The target is ribonuclease T1 from Aspergillus.

Target sequence: MLYSKLILLTPLLAHLTLASPNTCAYTCGTSCYTVSAISAAQSEGWKLWEEWRTVGKDKYPHTYHDYEGFDFPVEGPYLEFPILRNGEVFTGGEPGADRVIFNRRDEFAGVITHTGAEGDDFVGCDQY

Starting nanobody, numbered sequentially along the chain: QVQLQESGGGLVQAGGSLRLSCAASGYSYIIYKMGWYRQAPGKEREFVAAILIDGSPNYADSVKGRFTISRDNAKNTVYLQMNSLKPEDTAVYYCAAQGDDDSDEIYWGQGTQVTVSS

Backbone model:
């Protein structure tokens, strides 16, 4: 009955080696986007694009022309899809200011935002 | 200008098969994405299947396992093999194509009627 101490070490020794899903991969202004949030938005945009479907008044996903000249790590043409600050996947309604960018091979390019830009322009979100 | 010509529609009994073809012309390059939509009377046009230039297919849930999309890149021609046809598959089938440019433009064919009798 004196061997109950073994249980106390197991949870603490489960190692914090697992990547935290709550670590910000990008920050757009004050909004944190995790890898899982970005992946969820991109996956929905890619599914819709494969099916020739769009959602919302502005018909997402659609071509992002990169007139701003971002230095994305993957080649275009690019697609944009809203990423929502409330943590939900965009299915229509208000798209907000933030976009996940990926190409026509489903390769992630970046996250951009209207926040802090003039008019309808974009600036890059901060990558961590 | 891309032009699309469908063929292979017709009347078939339930459980039967049809093969649709769509040839693209009026261009000098391999079309990036080709596929099929359908529209039944009184219903909205719905996605059926698409295939990318690399041969990667995508299907609507309602046709998975019964329909097979394929393409011949040298001819810019897409095919839809439709097996185990049901009356619910009755529709006008439209070929669609999309280039690999900075455009969202989708080119549409005139459509071919498929009628599945019970």
């Amino acid at each position: 009955m004196l061997y109950s101490k073994l249980i106390l070490l197991t949870p603490l020794l489960a190692h914090l080696t697992l990547a935290s899903p709550n670590t910000c991969a990008y920050t757009c202004g004050t909004s944190c986007y995790t890898v899982s949030a970005i992946s969820a938005a991109q996956s929905e945009g890619w599914k819709l694009w494969e099916e020739w479907r769009t959602v919302g008044k502005d018909k997402y996903p659609h071509t992002y022309h990169d007139y701003e000249g971002f230095d994305f790590p993957v080649e275009g043409p690019y697609l944009e899809f809203p990423i929502l600050r409330n943590g939900e996947v965009f299915t229509g309604g208000e798209p907000g200011a933030d976009r996940v960018i990926f190409n026509r091979r489903d390769e992630f390019a970046g996250v951009i935002t209207h926040t802090g830009a003039e008019g309808d322009d974009f600036v890059g979100c901060d990558q961590y | 200008q891309v032009q699309l010509q469908e063929s292979g529609g017709g009347l078939v009994q339930a459980g039967g098969s049809l093969r649709l073809s769509c040839a693209a012309s009026g261009y000098s390059y391999i079309i990036y994405k080709m596929g099929w939509y359908r529209q039944a009377p009184g219903k909205e046009r719905e996605f059926v299947a698409a295939i990318l230039i690399d041969g990667s297919p995508n299907y609507a849930d309602s046709v998975k396992g019964r329909f097979t999309i394929s393409r011949d890149n040298a001819k810019n021609t897409v095919y839809l093999q439709m097996n185990s046809l049901k009356p619910e598959d009755t529709a006008v089938y439209y070929c669609a194509a999309q280039g690999d440019d900075d455009s969202d433009e989708i080119y549409w064919g005139q459509g071919t009627q498929v009628t599945v009798s019970s």

All structures and outcomes here are computed rather than measured, so every effect on binding should be read as a prediction.

The first step is N58W, in the binder's CDR2, where the asparagine only grazes the target's E50 and E51. The variant outperforms the starting design in silico by a wide margin and becomes the incumbent, the design against which further changes are judged. W58 lies against K47 and E50 of the target helix and hydrogen-bonds to E51, while the binder's D102 gains a backbone hydrogen bond to the target's T63. The indole probably suits this site because it can cover the aliphatic stems of charged side chains and still donate a hydrogen bond.

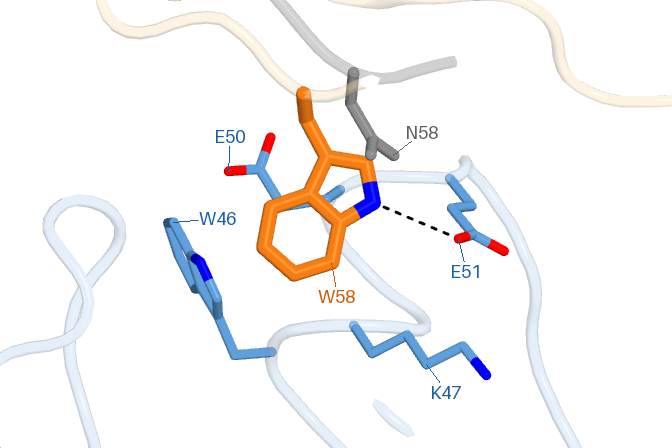
N58W beside the target's W46, K47, E50 and E51, with the old side chain gray, the new one orange and target residues blue. The close-ups each come from a single predicted structure, whose polar contacts are dashed; the description keeps to bonds found in a majority of the models.

The next step pairs A96W and G99D in CDR3. A96 rests against the target's W52, and the backbone of G99 hydrogen-bonds to the target's R104. This variant underperforms badly in silico, with no reliable bound arrangement. A tryptophan may not fit where a methyl group did, or aspartate may restrict a backbone that needs glycine's freedom; the two effects cannot be separated.

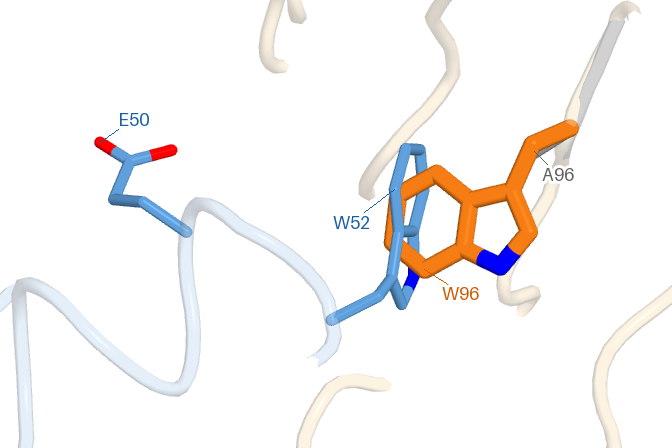
A96W, overlaid on the earlier pose, with the target's E50 and W52.

D104Y replaces a CDR3 aspartate that sits against the target's H62 and hydrogen-bonds to T63, including its backbone. In silico it falls far below the incumbent, and its placement on the target becomes uncertain. A compact carboxylate can accept several hydrogen bonds at close range, which a long aromatic side chain is unlikely to reproduce.

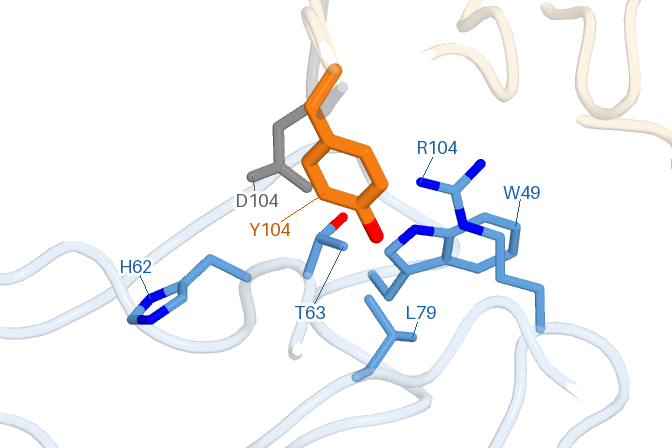
D104Y, overlaid on the earlier pose, with the target's W49, H62, T63, L79 and R104.

Y32S in CDR1 comes together with D100N in CDR3. Y32 lies against the target's W49 and R104 and hydrogen-bonds to the R104 backbone, whereas D100 only brushes P77 and R104. The pair underperforms in silico. S32 makes no persistent contact with the target, and N100 remains as peripheral as the aspartate. Losing the ring is the likelier cause, although removing a negative charge near the target's arginine may contribute.

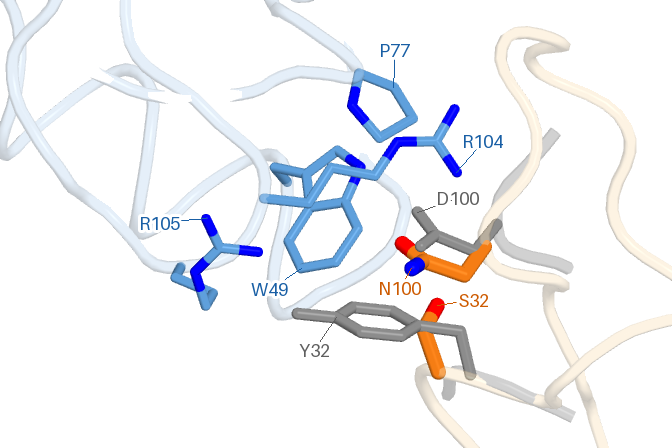
Y32S and D100N with the target's W49, P77, R104 and R105.

I106D changes a CDR3 isoleucine that leans on the target's W52. The result underperforms the incumbent heavily in silico, and no dependable complex emerges. The binder's Y37, A50, A96 and Q98 also surround that tryptophan, so the aspartate probably both removes a hydrophobic contact and puts a charge where it is poorly solvated.

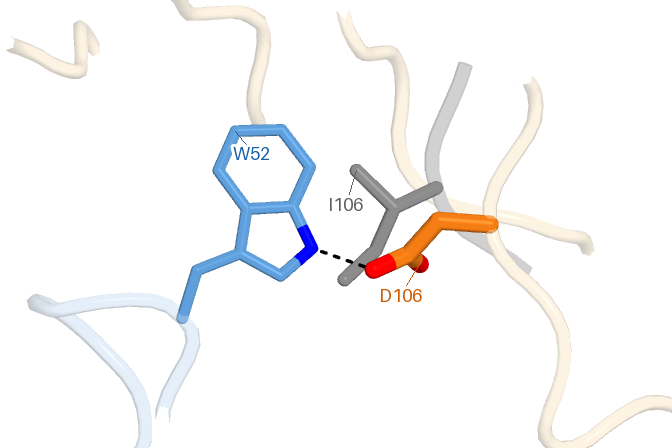
I106D beside the target's W52.

W58S exchanges the tryptophan that covers the target's K47 and E50 and bonds to E51 for a small polar residue. It underperforms by a large margin in silico. Serine scarcely reaches E50, and a hydrogen bond from the binder's Y37 to the target's W52 backbone does not compensate. Like the original asparagine, serine appears too short to cover this face of the helix.

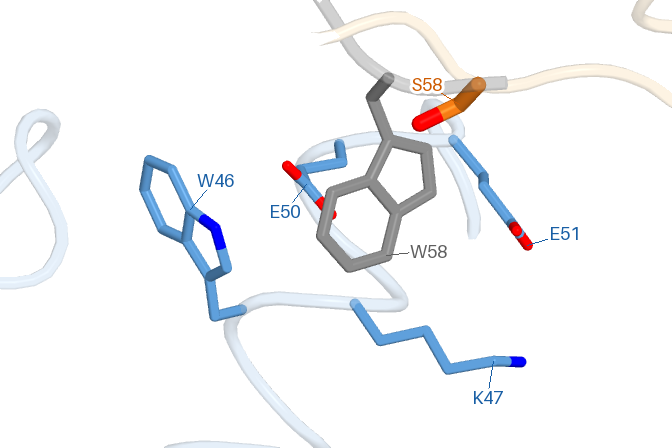
W58S with the target's W46, K47, E50 and E51.

L52V shortens a CDR2 leucine that contacts the target's W46 and W49. In silico, the variant greatly underperforms. Valine leaves both tryptophans and makes only glancing contact with E50. Around the target's W49, the binder's Y32 and Q98 gain contacts and K33 loses one, while G99 and S103 lose their backbone hydrogen bonds to the target's R104. Position 52 seems to need more reach than a short, β-branched side chain offers.

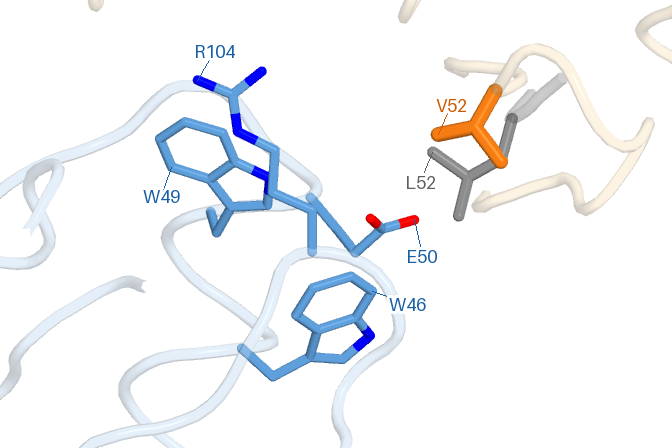
L52V with the target's W46, W49, E50 and R104.

D101P alters a CDR3 residue whose backbone hydrogen-bonds to the target's R104. This change also underperforms sharply in silico. Proline keeps that bond, but the neighboring G99 and D102 lose their backbone bonds to the target's R104 and T63, and the binder's L52 loses contact with the target's W46. The proline ring probably constrains the loop in a way that displaces its neighbors.

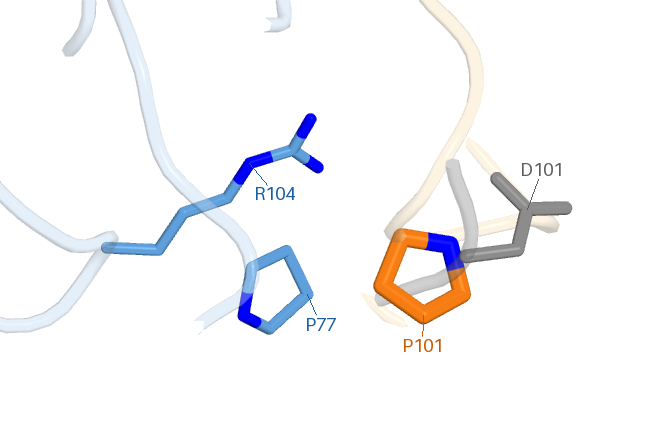
D101P with the target's P77 and R104.

Y29G removes a CDR1 side chain that has no lasting contact with the target. The variant outperforms the incumbent in silico and takes its place, carrying W58 with it. G29 makes no steady contact either, and the one gain is that the binder's W58 now also lies against the target's E51. Glycine may let CDR1 settle differently, but the contacts do not really explain the result.

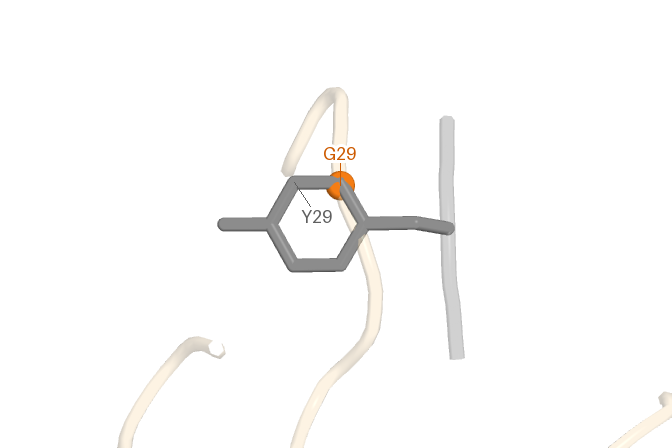
Y29G, with no target residue close enough to be drawn.

The following step combines Y32M with A97I in CDR3. Y32 still contacts the target's W49 and R104, and A97 lies at the fringe of the target's W52. Together the changes underperform severely in silico. M32 finds no stable contact, I97 stays marginal, and the binder's W58 loses a contact with the target's W46. Like serine, methionine fails to take over the tyrosine's contacts, suggesting that hydrophobicity alone is insufficient, though I97 may share responsibility.

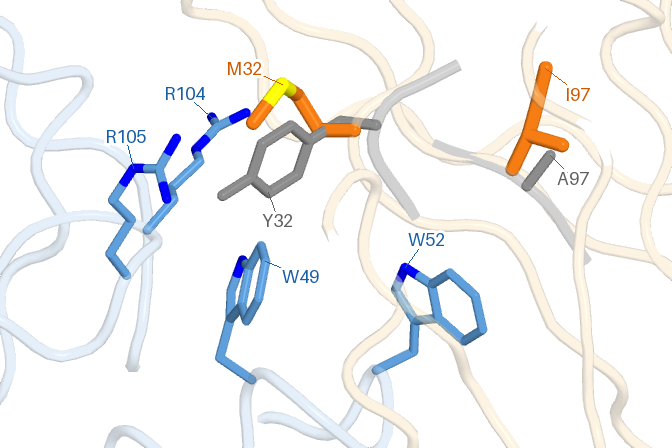
Y32M and A97I with the target's W49, W52, R104 and R105.

Y32Q and I106Y replace, respectively, the ring against the target's W49 and R104 and the isoleucine against its W52. The design underperforms the incumbent by far in silico and cannot be placed on the target with confidence. Two contact sites are disturbed at once, so either the missing ring at 32 or the bulkier, more polar residue at 106 could be responsible.

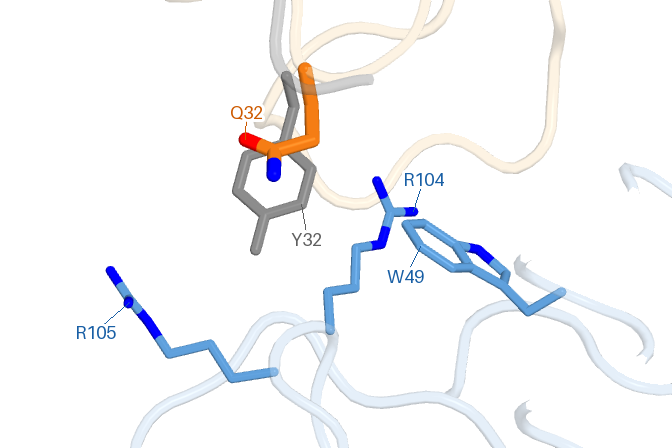
Y32Q with the target's W49, R104 and R105.

D100G is tried with I106F. The aspartate is only just in contact with the target's R104, and the isoleucine rests on its W52. In silico this pair underperforms markedly. F106 still lies against that tryptophan and G100 skims P77 and R104, but the binder's W58 loses the target's W46. A larger ring might shift the binder, or glycine might loosen CDR3; the contacts do not settle which.

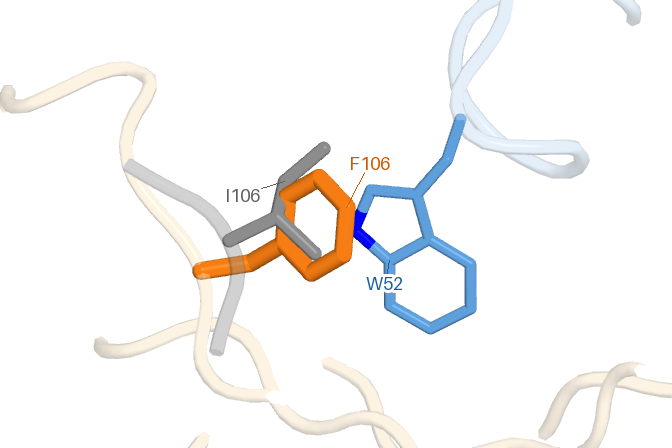
I106F beside the target's W52.

P57E changes the CDR2 proline just before W58, a residue with no regular target contact. It underperforms in silico, though less severely. Glutamate forms no steady contact of its own, yet the binder's A50, L52 and W58 lose contacts with the target's W52, W46 and K47, respectively. Proline may work indirectly, holding CDR2 in a shape that presents those side chains.

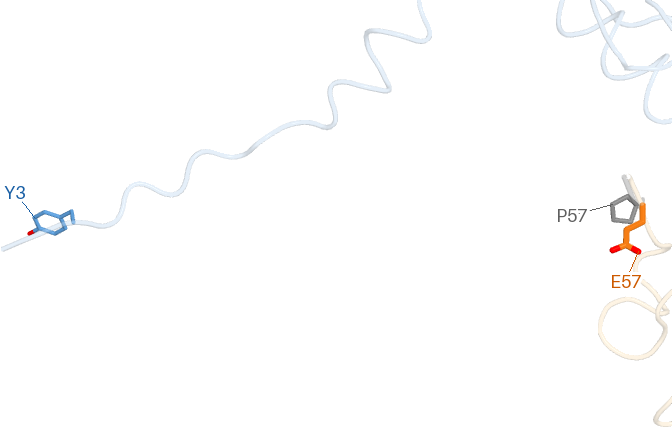
P57E with the target's Y3.

L52F and D104L are made together, replacing the leucine on the target's W46 and W49 and the aspartate at its H62 and T63. The variant underperforms drastically in silico, yielding no trustworthy pose. Leucine's side chain cannot accept hydrogen bonds, and the result echoes D104Y, so the lost aspartate could be explanation enough. The effect of phenylalanine at 52 remains unresolved.

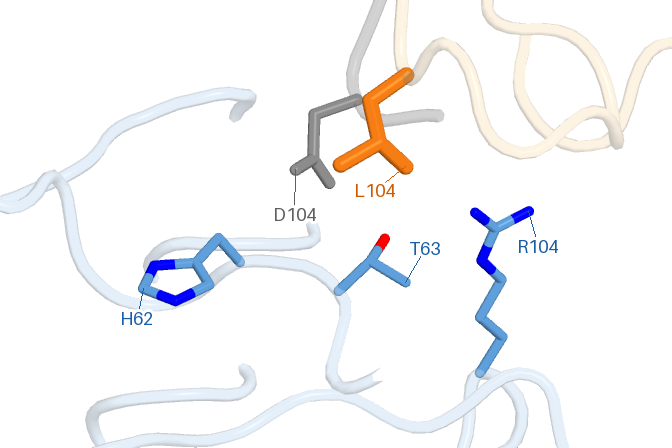
D104L, overlaid on the earlier pose, with the target's H62, T63 and R104.

P57I accompanies W58R. The proline has no steady contact, while the tryptophan now spans the target's W46, K47, E50 and E51. The combination underperforms strongly in silico. R58 forms salt bridges with both glutamates and touches K47 but misses W46, and I57 stays out of contact. The binder's K33 also loses a hydrogen bond to the target's E50 backbone, and A50 loses the target's W52. Exposed salt bridges may be a poor trade for the indole's broad surface, although removing the proline could also be costly.

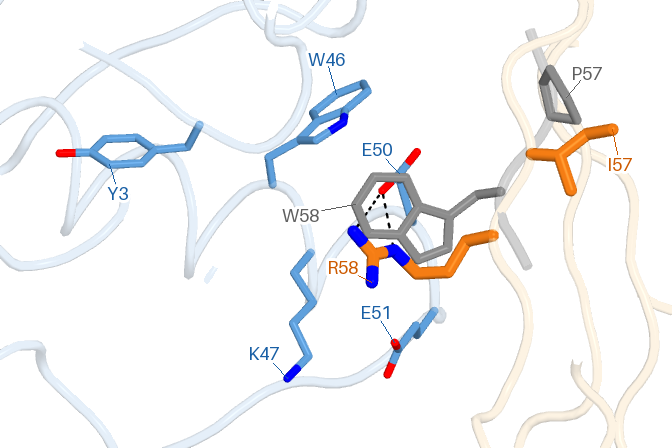
W58R and P57I with the target's Y3, W46, K47, E50 and E51.

L52R is paired with D102M in CDR3. L52 contacts the target's W46 and W49, and D102 hydrogen-bonds to its T63 and H65 while resting against the histidine. This design outperforms the incumbent in silico and replaces it. R52 keeps the W46 contact and forms a salt bridge with the target's E50, as the binder's K33 now does too. M102 trades hydrogen bonds for packing against the target's T63, H65 and P77.

The rearrangement seen with L52V recurs, including the loss of the bonds from G99 and S103 to the target's R104, so those bonds appear dispensable. Arginine plausibly supplies the reach valine lacked along with a complementary charge, and methionine adds nonpolar surface, but neither change is tested alone.

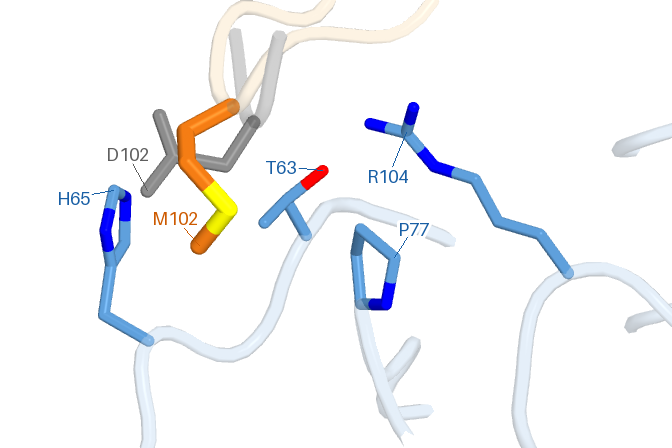
D102M with the target's T63, H65, P77 and R104.

K33M replaces a CDR1 lysine that hydrogen-bonds to the backbone of the target's W49 and E50, forms a salt bridge with E50, and lies against E50 and W52. In silico it underperforms by a wide margin, leaving no credible bound pose. Methionine has similar length but no ammonium group, which suggests that the lysine's charged tip is what holds it against the end of the helix.

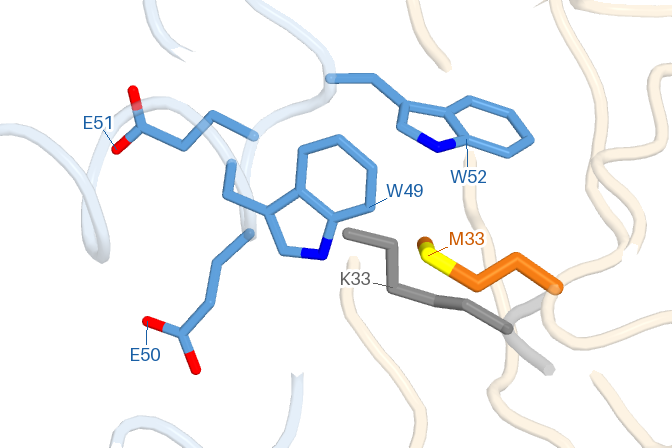
K33M with the target's W49, E50, E51 and W52.

The best design overall carries Y29G, L52R, N58W and D102M. It far outperforms the starting nanobody in silico, and its interface is predicted with confidence.

Final sequence: QVQLQESGGGLVQAGGSLRLSCAASGYSGIIYKMGWYRQAPGKEREFVAAIRIDGSPWYADSVKGRFTISRDNAKNTVYLQMNSLKPEDTAVYYCAAQGDDMSDEIYWGQGTQVTVSS

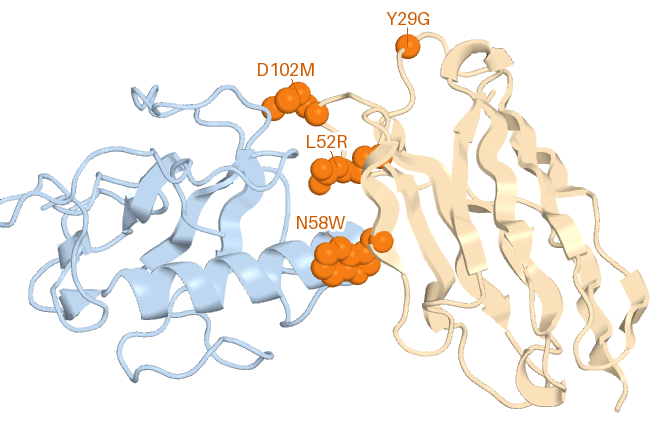
The final complex, with the target pale blue, the binder pale orange and side chains that differ from the start as orange spheres.

Against this target, the predictions favor broad coverage of the helix from W46 to E51, combined with positive charge near its E50. On the binder, that means tryptophan at 58, lysine at 33 and a long side chain at 52, where arginine does best when paired with M102. The target's W52 is enclosed by the binder's Y37, A50, A96, Q98 and I106, and no tested replacement for the alanine at 96 or the isoleucine at 106 appears in an improved design. The binder's Y32 bridges the target's W49 and R104. In CDR3, the predictions favor aspartate at 104 for hydrogen bonds to the target's T63, accommodate methionine at 102 against H65 and P77, and retain D100, which ends up in a salt bridge with the target's R104.

They disfavor short side chains at binder positions 52 and 58, removal of the charge at 33 or the ring at 32, aromatic or aliphatic replacements at 104, and negative charge at 106. Added bulk around the target's W52 is suspect, though it was only tried in paired changes. Loop shape also appears to matter, with the predictions favoring glycine at 29 and proline at 57 but no proline at 101.